Side-chain changes in an antibody Fv designed against a Lampropedia helix-hairpin-helix protein

The target was the helix-hairpin-helix DNA-binding motif class 1 domain-containing protein from Lampropedia, possibly a single domain of it.

Target sequence: MLKKLSALLLLWASMTAALAVDANQASAQELTQIKGIGEATAERIIEEREKAAFADWEDFIERVKGVGEKKAKSLSDAGLTVGGQSLEGPATGN

Starting Fv, numbered sequentially along its heavy (H:) and light (L:) chains: VH: EVQLQQSGPELVKPGASVKISCKASGYDDDDPSDNWVKQSPEKSLEWIGEMGLYFGRTTYNQNFKAKATLTVDQSSSTAYMQLKSLTSEDSAVYYCARLYIGNDEEQPYEIVVWGTGTTVTVSS VL: DIQMTQSPASLSASVGATVTITCRTSENIKNDLAWYQQRQGKSPQLLVYAASLLEDGVPSRFSGSGSGTQYSLKINSLQSEDVARYYCQHLYKKPRTFGGGTQLEIK

Folding the sequences together gives this model.
């Protein structure tokens, strides 16, 4: 009884945490729930992470075709994370 | 449309450095990156590297990592490429090229706009 | 690095002819290919992007085709103003390599 309740609580916590969908871990279905990611973009994300995990947002932008810096900001605002991190504004130093 | 104006020709001695500028004009609403290309006297084209304008992240062709340094001044919309330790093999026309990402989910595409070119001549 | 094999290296044809330039890639680049025209003393100019899409202002006698590892630029009704050097480039991954170029002349 108590173990089943704990499993349900973990499932609920996982479901609430799924508001933050991570590019290194999310399924194709979870990725497509992010506004701006269709099936083709999700497939490209998965294909690239199979080669190597995304190290950060700059790596994600570099390797995922069709995602520039402006679109990356939009995806982050919609709940996408890379390595658990949201995209912060413009990088300092340049 | 965006226009990319490059700095004028350079005549330099071996061992020197040059810094080539590339200034964008016009409005730019897309996600651009600046690319640099070398055109040899034999007319071959080589991709040197790319700089993202938002993060300043650079990616270099391995063959140019020791030769080229890319920078950007966002306040003036001016990209720079510095070439160091120049030899006669570096005599070429150098282009900046701005790459824009088109909005197509199924087949992302890139549109490229070329700068005016900068001739570098290295002579003794 | 993706090798880009462009052919022919040079081409001579009469005004009004149809010519084809080819670009062969060492791996599938998923139509992420551009064609450029460079007239003598000028910068390259985009003709075709995404393998087959014509840039605004480019005459309709130019067309791009192909997929996978084989791509072509076709020029119908060749004009004297088409004398130029032509290049393909892939944009699929980095380095973004170019074909060796094709010099087009009018005979």
């Amino acid at each position: 009884m108590l173990k089943k309740l704990s499993a349900l609580l973990l499932l609920w916590a996982s479901m609430t945490a799924a508001l933050a969908v991570d590019a290194n871990q999310a399924s194709a279905q979870e990725l497509t729930q992010i506004k701006g990611i269709g099936e083709a973009t999700a497939e490209r994300i998965i294909e690239e992470r199979e080669k190597a995990a995304f190290a950060d947002w700059e790596d994600f932008i570099e390797r995922v075709k069709g995602v520039g810096e402006k679109k990356a900001k939009s995806l982050s605002d919609a709940g996408l994370t890379v390595g658990g991190q949201s995209l912060e504004g413009p990088a300092t130093g340049n | 449309e965006v226009q990319l104006q490059q700095s004028g020709p350079e005549l330099v001695k071996p061992g020197a450095s040059v810094k080539i500028s590339c200034k964008a004009s016009g409005y730019d609403d897309d996600d651009p990156s600046d690319n640099w290309v070398k055109q040899s006297p034999e007319k071959s084209l080589e991709w040197i590297g790319e700089m993202g304008l938002y993060f300043g992240r650079t990616t270099y062709n391995q063959n140019f990592k020791a030769k080229a340094t890319l920078t950007v001044d966002q306040s003036s919309s001016t990209a720079y490429m510095q070439l160091k330790s120049l030899t006669s093999e570096d005599s070429a026309v150098y282009y900046c090229a701005r790459l824009y990402i088109g909005n197509d989910e199924e087949q992302p595409y890139e549109i490229v706009v070329w700068g005016t070119g900068t001739t570098v001549t290295v002579s003794s | 690095d993706i090798q880009m094999t462009q052919s022919p290296a040079s081409l001579s044809a009469s005004v009004g002819a149809t010519v084809t330039i080819t670009c062969r890639t060492s791996e599938n680049i998923k139509n992420d290919l551009a064609w450029y025209q460079q007239r003598q003393g000028k910068s390259p100019q985009l003709l075709v992007y995404a393998a087959s899409l014509l840039e605004d202002g480019v005459p309709s006698r130019f067309s791009g085709s192909g997929s996978g590892t084989q791509y072509s630029l076709k020029i119908n009704s060749l004009q004297s103003e088409d004398v130029a050097r032509y290049y393909c480039q892939h944009l699929y991954k980095k380095p973004r390599t170019f074909g060796g170029g094709t010099q087009l002349e009018i005979k």

All structures and binding effects described here were computed and would need confirming by experiment.

The first candidate carried H:Y54→S/H:I101→V. In CDR-H2, H:Y54 had rested against target E69 and formed a backbone hydrogen bond with it, while H:I101 in CDR-H3 lay against target G66. The variant was thought to leave the binder far less able to bind. No reliable complex emerged, so the cause was unclear, although both side chains had become smaller. The starting design remained the incumbent, the best design so far and the basis for the next candidate.

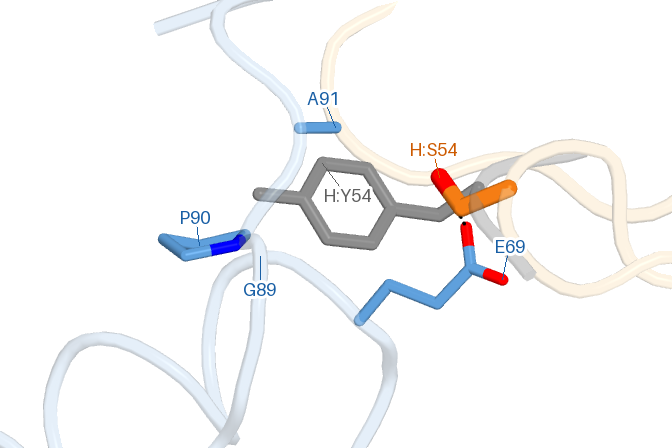
H:Y54→S near target E69, G89 and P90, with the old side chain gray, the new one orange and target residues blue. In every panel, a dashed line is a polar contact in that particular model; the discussion ignores those that don't recur across predictions.

H:Y54→E/H:G56→A/H:N103→G altered the same tyrosine and two residues without lasting target contacts. It was predicted to leave binding about unchanged and was not kept. H:E54 retained the contacts with E69 and reached K70, H:A56 grazed E69, and H:E110 lost its salt bridge to K65. A negative charge near K70 may have compensated for the missing ring.

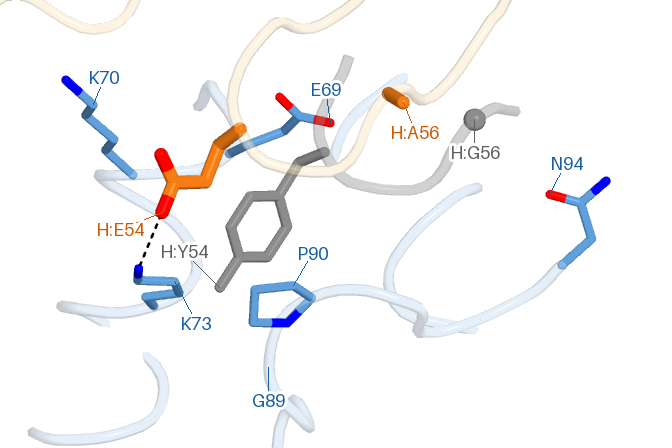
H:Y54→E/H:G56→A with target E69, K70 and K73.

Next came H:F55→L/H:E105→D. H:F55 had lain against target I61, E69 and L87. H:E105, in CDR-H3, had hydrogen-bonded to the backbone of G38, A40 and T41, and also to the T41 side chain. Given these changes, the binder was expected to bind better, and the candidate became the incumbent. H:L55 gave up I61 but added G89 and P90, while H:D105 preserved the glutamate's contacts. A carboxylate suits the exposed backbone amides at the start of a helix, and the shorter aspartate may have held that position more rigidly, though either change could have supplied the gain.

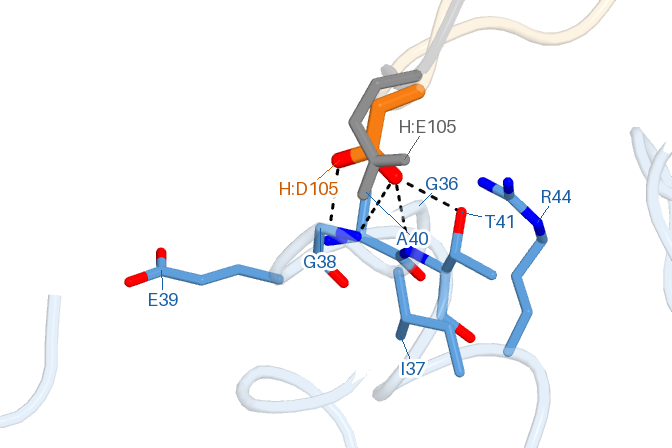
H:E105→D beside target G38, A40, T41 and R44.

H:G52→N/H:D105→Y/H:E110→S replaced a glycine grazing target E69, the aspartate at that helix, and the glutamate paired with K65. These substitutions were predicted to reduce affinity greatly and were discarded. The Fv could not be placed with confidence. Removing carboxylates from both the helix start and K65 was a plausible cause.

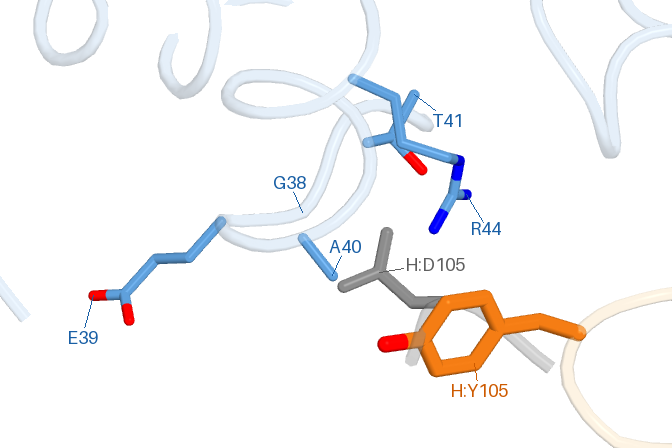
H:D105→Y superimposed on the incumbent's complex, with target G38, A40, T41 and R44.

In H:I111→T/L:D32→Y, the isoleucine had made no persistent contact, and the CDR-L1 aspartate had formed a salt bridge with target K65. Once these changes were introduced, the modelled interaction strengthened, and both were carried forward. L:Y32 lay against K65, L:Y92 gained a backbone hydrogen bond to it, and H:L55 lost touch with G89. H:T111 made no contact. An aromatic ring can shelter a lysine's aliphatic stem, which may have been more useful than another acid alongside H:E110.

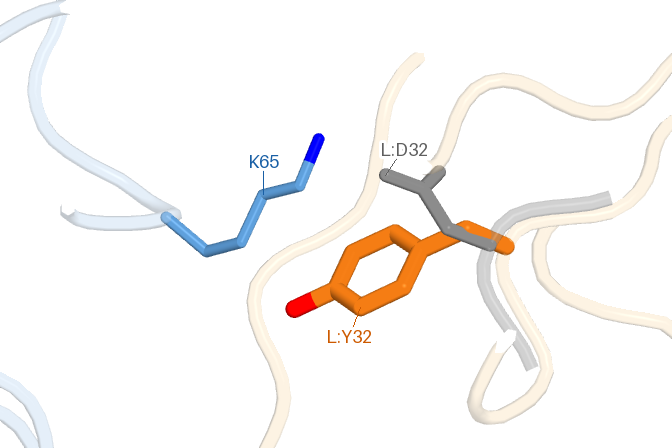
L:D32→Y next to target K65.

H:Y54→Q/H:G56→A/H:R57→H fell entirely within CDR-H2. All three original residues now made backbone hydrogen bonds with target E69. H:Y54 also touched K70 and K73, and H:R57 touched I61 and formed a salt bridge with E58. The variant was thought to be less able to bind and was set aside. H:Q54 did not reach K73, H:A56 lost the glycine's hydrogen bond, and H:H57 lost I61 and the salt bridge. The accumulated losses probably loosened the loop's hold.

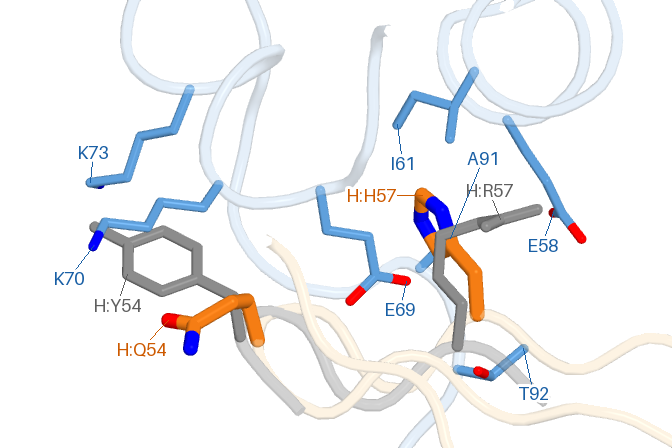
H:R57→H/H:Y54→Q with target E58, I61, E69, K70 and K73.

H:G52→R/H:Y54→V changed the glycine at the edge of target E69 and the tyrosine spanning E69, K70 and K73. It was predicted to weaken binding and was not adopted. H:R52 gained a salt bridge to E62, but H:V54 fell short of K73 and H:R57 lost its hold on E69. In CDR-H1, H:D31 lost a hydrogen bond to G68 and approached the like-charged E69. The new ion pair apparently did not repay this disturbance.

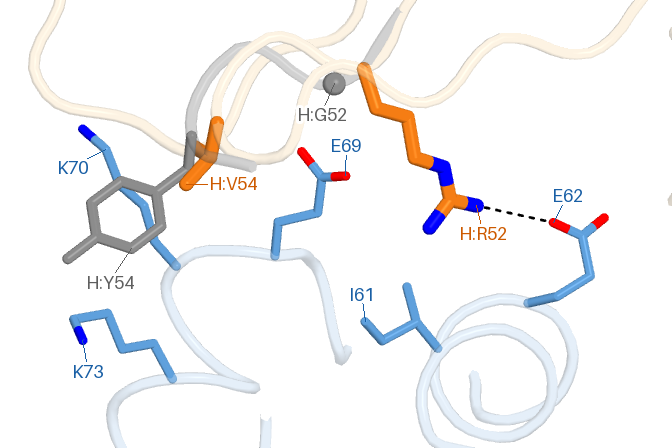
H:Y54→V/H:G52→R with target E62, E69, K70 and K73.

H:L53→M/H:R57→Q/L:K94→Q altered a leucine that only brushed target E69, together with the basic residues paired with E58 and E62. With these changes the binder was expected to bind far worse, and the incumbent stood. No dependable complex was obtained. Neutralizing both partners of this acidic helix may have contributed, but the changes could not be separated.

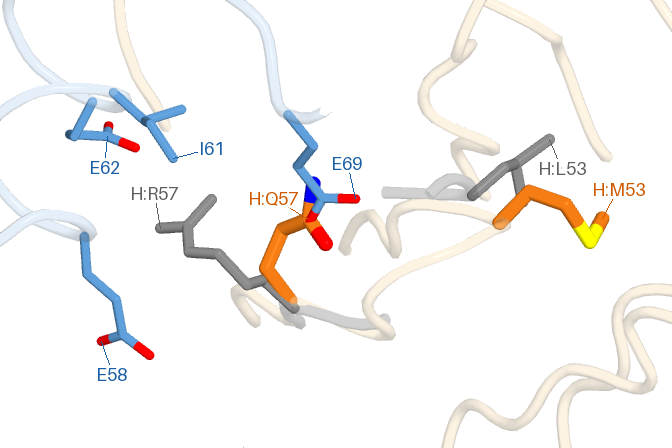
H:R57→Q/H:L53→M superimposed on the incumbent's complex, with target E58, E62 and E69.

H:D30→W/H:L53→K/L:K93→Q involved residues in marginal contact with target K70, E69 and K65, respectively. The substitutions lowered predicted affinity and were dropped. Each replacement remained equally peripheral, and L:Y92 even gained contact with K65, so the contacts did not explain the decline.

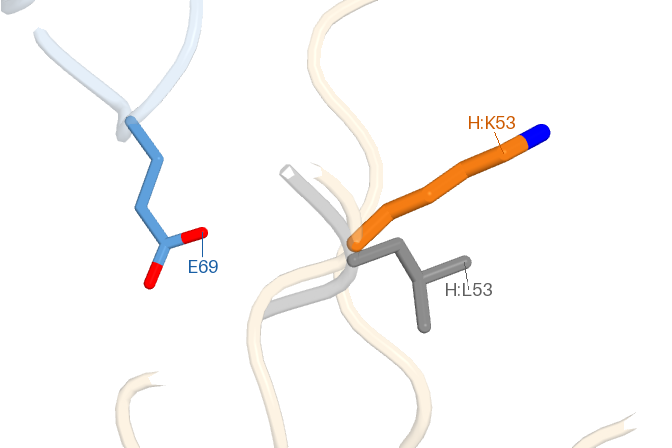
H:L53→K near target E69.

H:R57→S/H:G102→S/H:E106→K replaced the arginine paired with target E58, a glycine without steady contacts, and a glutamate skirting A40 and R44. After these changes, the computed interaction persisted essentially unaltered, and the incumbent was retained. H:S57 left E58 but added a side-chain hydrogen bond to E69, H:S102 grazed G66, and H:K106 stayed peripheral. Elsewhere, H:N103 hydrogen-bonded to K71 and L:Y92 settled against K65, while L:K94 lost E62. Gains and losses seemed to cancel.

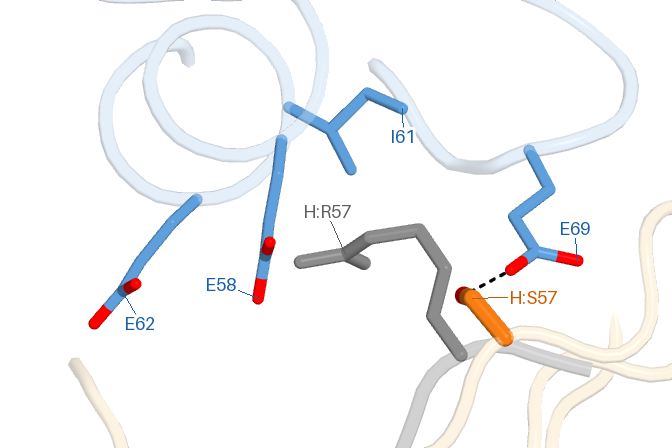
H:R57→S with target E58, I61, E62 and E69.

H:D30→Y/H:Y54→N exchanged the aspartate at the fringe of target K70 and the tyrosine lying across E69, K70 and K73. This variant was thought to be far less able to bind and was discarded. H:Y30 remained marginal, and H:N54 kept E69 and K70 but not K73. That small difference hardly accounted for so large a drop. As with H:D30→W, however, an acid near the target's lysines had been lost.

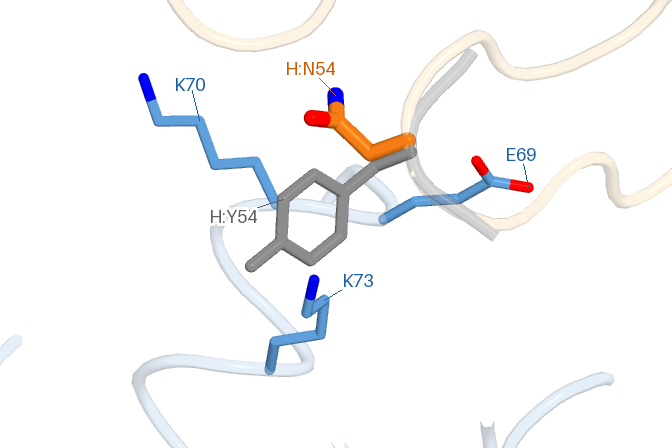
H:Y54→N with target E69, K70 and K73.

The next candidate was H:D31→L/H:P108→R. H:D31 had hydrogen-bonded to the target backbone from G68 through K71, at the start of another helix, and H:P108 had nestled against R44, K65 and G66. The pair was predicted to weaken binding sharply and was not kept. No credible binding arrangement was found. Either change could have been responsible, since a leucine side chain cannot accept hydrogen bonds and an arginine would face two positive residues.

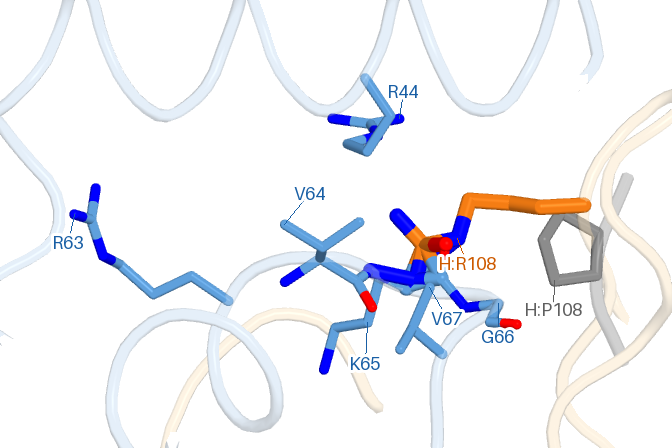
H:P108→R superimposed on the incumbent's complex, with target R44, K65 and G66.

H:G56→S/L:Y32→N changed the glycine bonded through its backbone to target E69 and the tyrosine lying against K65. Given this pair, the binder was expected to bind worse, so the incumbent stayed. H:S56 and L:N32 made only glancing contact with those residues, and L:Y92 lost its hydrogen bond to K65, although H:L55 regained G89. A weaker grip at both sites was the likely cause.

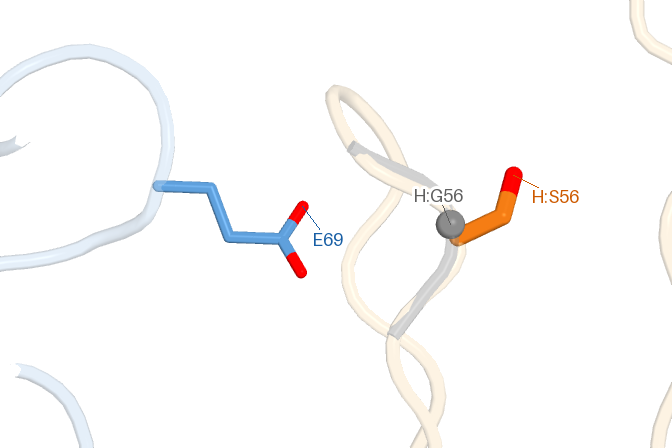
H:G56→S beside target E69.

L:Y32→K/L:Y92→F altered two tyrosines at target K65, the first resting on it and the second bonded to it through the backbone. The substitutions greatly reduced predicted affinity and were abandoned. L:F92 kept its bond, but L:K32 had no lasting contact. Also lost were the L:L91 hydrogen bond to K65 and the salt bridges from H:R57 to E58 and L:K30 to E47. Repulsion between the new lysine and K65 may have shifted the wider interface.

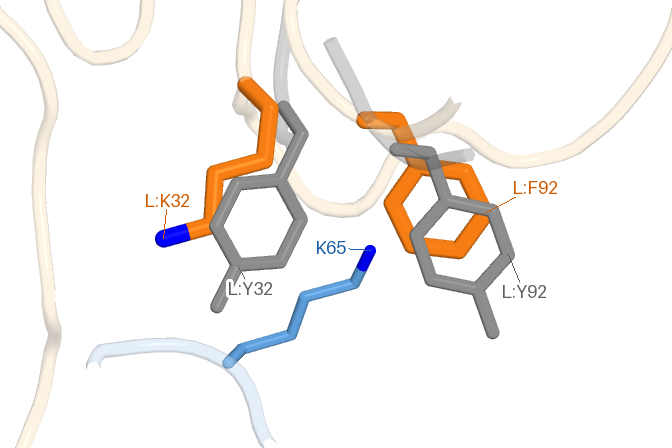
L:Y92→F/L:Y32→K around target K65.

H:R57→S/H:I101→T/L:Y92→S replaced the arginine at target E58, the isoleucine on G66 and the tyrosine bonded to K65. Once they were introduced, the modelled interaction weakened, and the candidate was passed over. H:S57 again hydrogen-bonded to E69, H:T101 and L:S92 preserved their predecessors' contacts, and L:K94 lost its salt bridge to E62. Because the earlier candidate with H:S57 had shed that bridge without a net cost, reduced hydrophobic bulk at H:101 or L:92 was a plausible explanation.

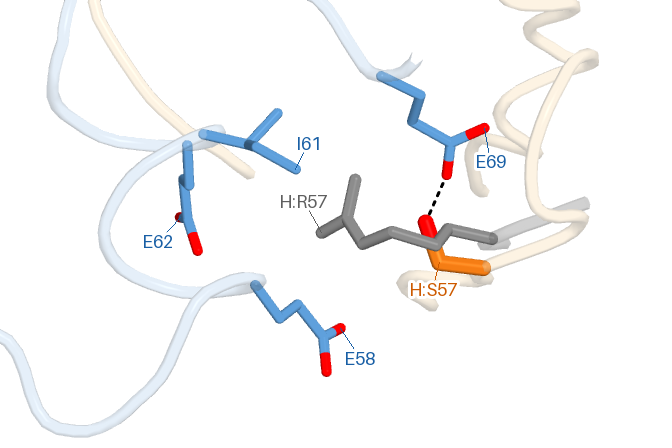
H:R57→S near target E58 and E69.

H:R57→S/H:D104→S/L:K93→R changed the same arginine, an aspartate with no steady contact, and a CDR-L3 lysine that just reached target K65. The variant was thought to leave the binder better able to bind, and it became the incumbent. H:S57 bonded to E69, H:S104 made no contact, and H:L55 recovered G89. L:R93 formed a salt bridge with E48 and lay against R63, despite the nearby positive charge of K51. Since H:S57 had appeared twice without a gain, the longer reach of L:R93 seemed the likeliest contributor, though it was not tested alone.

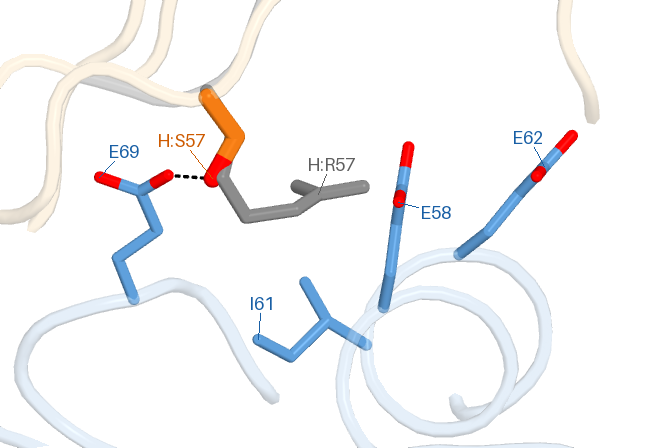
H:R57→S alongside target E58, E62 and E69.

H:L55→F/H:G56→L/H:S57→R restored two starting residues and enlarged the glycine between them. All three had hydrogen-bonded to target E69, and H:L55 had also touched L87, G89 and P90. The combination was predicted to weaken binding and was not adopted. H:F55 kept the leucine's contacts and added K73, but H:L56 and H:R57 lost their hydrogen bonds, and the arginine formed no bridge to E58. The bulkier turn probably fitted less closely around E69.

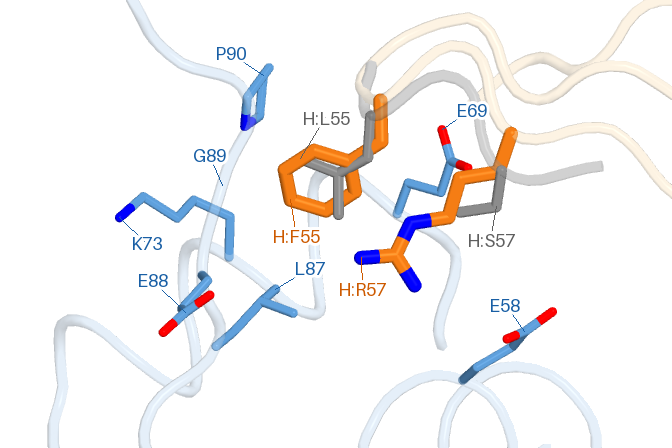
H:L55→F/H:S57→R with target E58, E69, K73, L87, G89 and P90.

H:P32→S/H:G102→S/H:N103→D changed one CDR-H1 and two CDR-H3 residues, none in steady contact with the target. With them, the binder was expected to bind better, and the candidate became the incumbent. H:D103 formed a salt bridge with K71, H:S102 grazed G66, and H:S32 made no contact. H:D29 gained a backbone hydrogen bond to K70, L:Y92 closed on K65 and L:R93 reached E62, while H:D105 lost a bond to the E39 backbone. The new ion pair was the most direct explanation, although removing the proline may also have let CDR-H1 adjust.

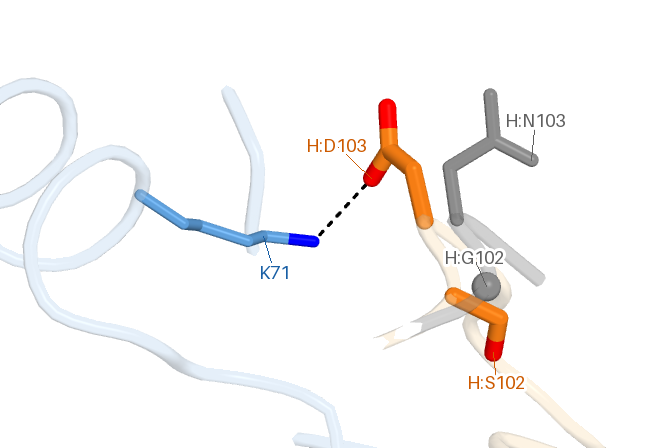
H:N103→D/H:G102→S near target K71.

This candidate was the best overall. Its interface was modelled with confidence, and it was predicted to bind far better than the starting design.

Final Fv: VH: EVQLQQSGPELVKPGASVKISCKASGYDDDDSSDNWVKQSPEKSLEWIGEMGLYLGSTTYNQNFKAKATLTVDQSSSTAYMQLKSLTSEDSAVYYCARLYISDSDEQPYETVVWGTGTTVTVSS VL: DIQMTQSPASLSASVGATVTITCRTSENIKNYLAWYQQRQGKSPQLLVYAASLLEDGVPSRFSGSGSGTQYSLKINSLQSEDVARYYCQHLYRKPRTFGGGTQLEIK

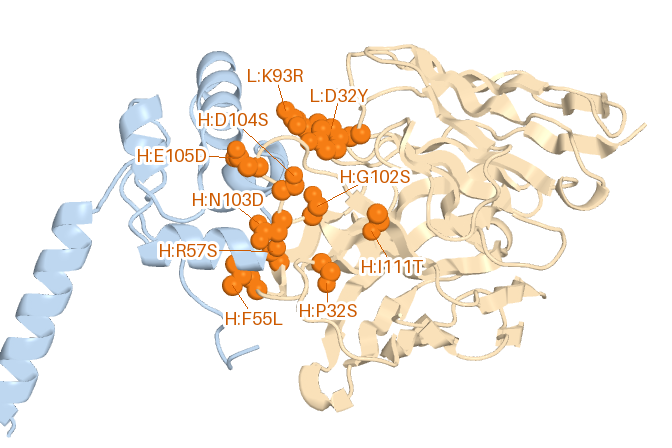
The final complex, with the target pale blue, the binder pale orange and side chains that differ from the start shown as orange spheres.

Taken together, the predictions favored a carboxylate at each of two target helix starts, with H:D31 at G68 to K71 and H:D105 at G38 to T41. They also favored acids facing lysines, H:D103 at K71 and H:E110 at K65. Around E69, the preferred CDR-H2 combined tyrosine at H:54 reaching K70 and K73, leucine at H:55 against L87, G89 and P90, and glycine and serine at H:56 and H:57 for close hydrogen bonding. Glutamate at H:54 was tolerated in one combination, and the salt bridge to E58 was dispensable. The K65 and G66 loop was best met by the hydrophobic and aromatic surfaces of H:I101, H:P108, L:Y32 and L:Y92, while L:K30, L:R93 and L:K94 faced the acidic E47, E48 and E62. The predictions argued against removing the helix-start acids, adding positive charge beside K65, crowding the CDR-H2 turn, or replacing H:D30 with an aromatic residue. Because every candidate combined several changes, these preferences remained inferences.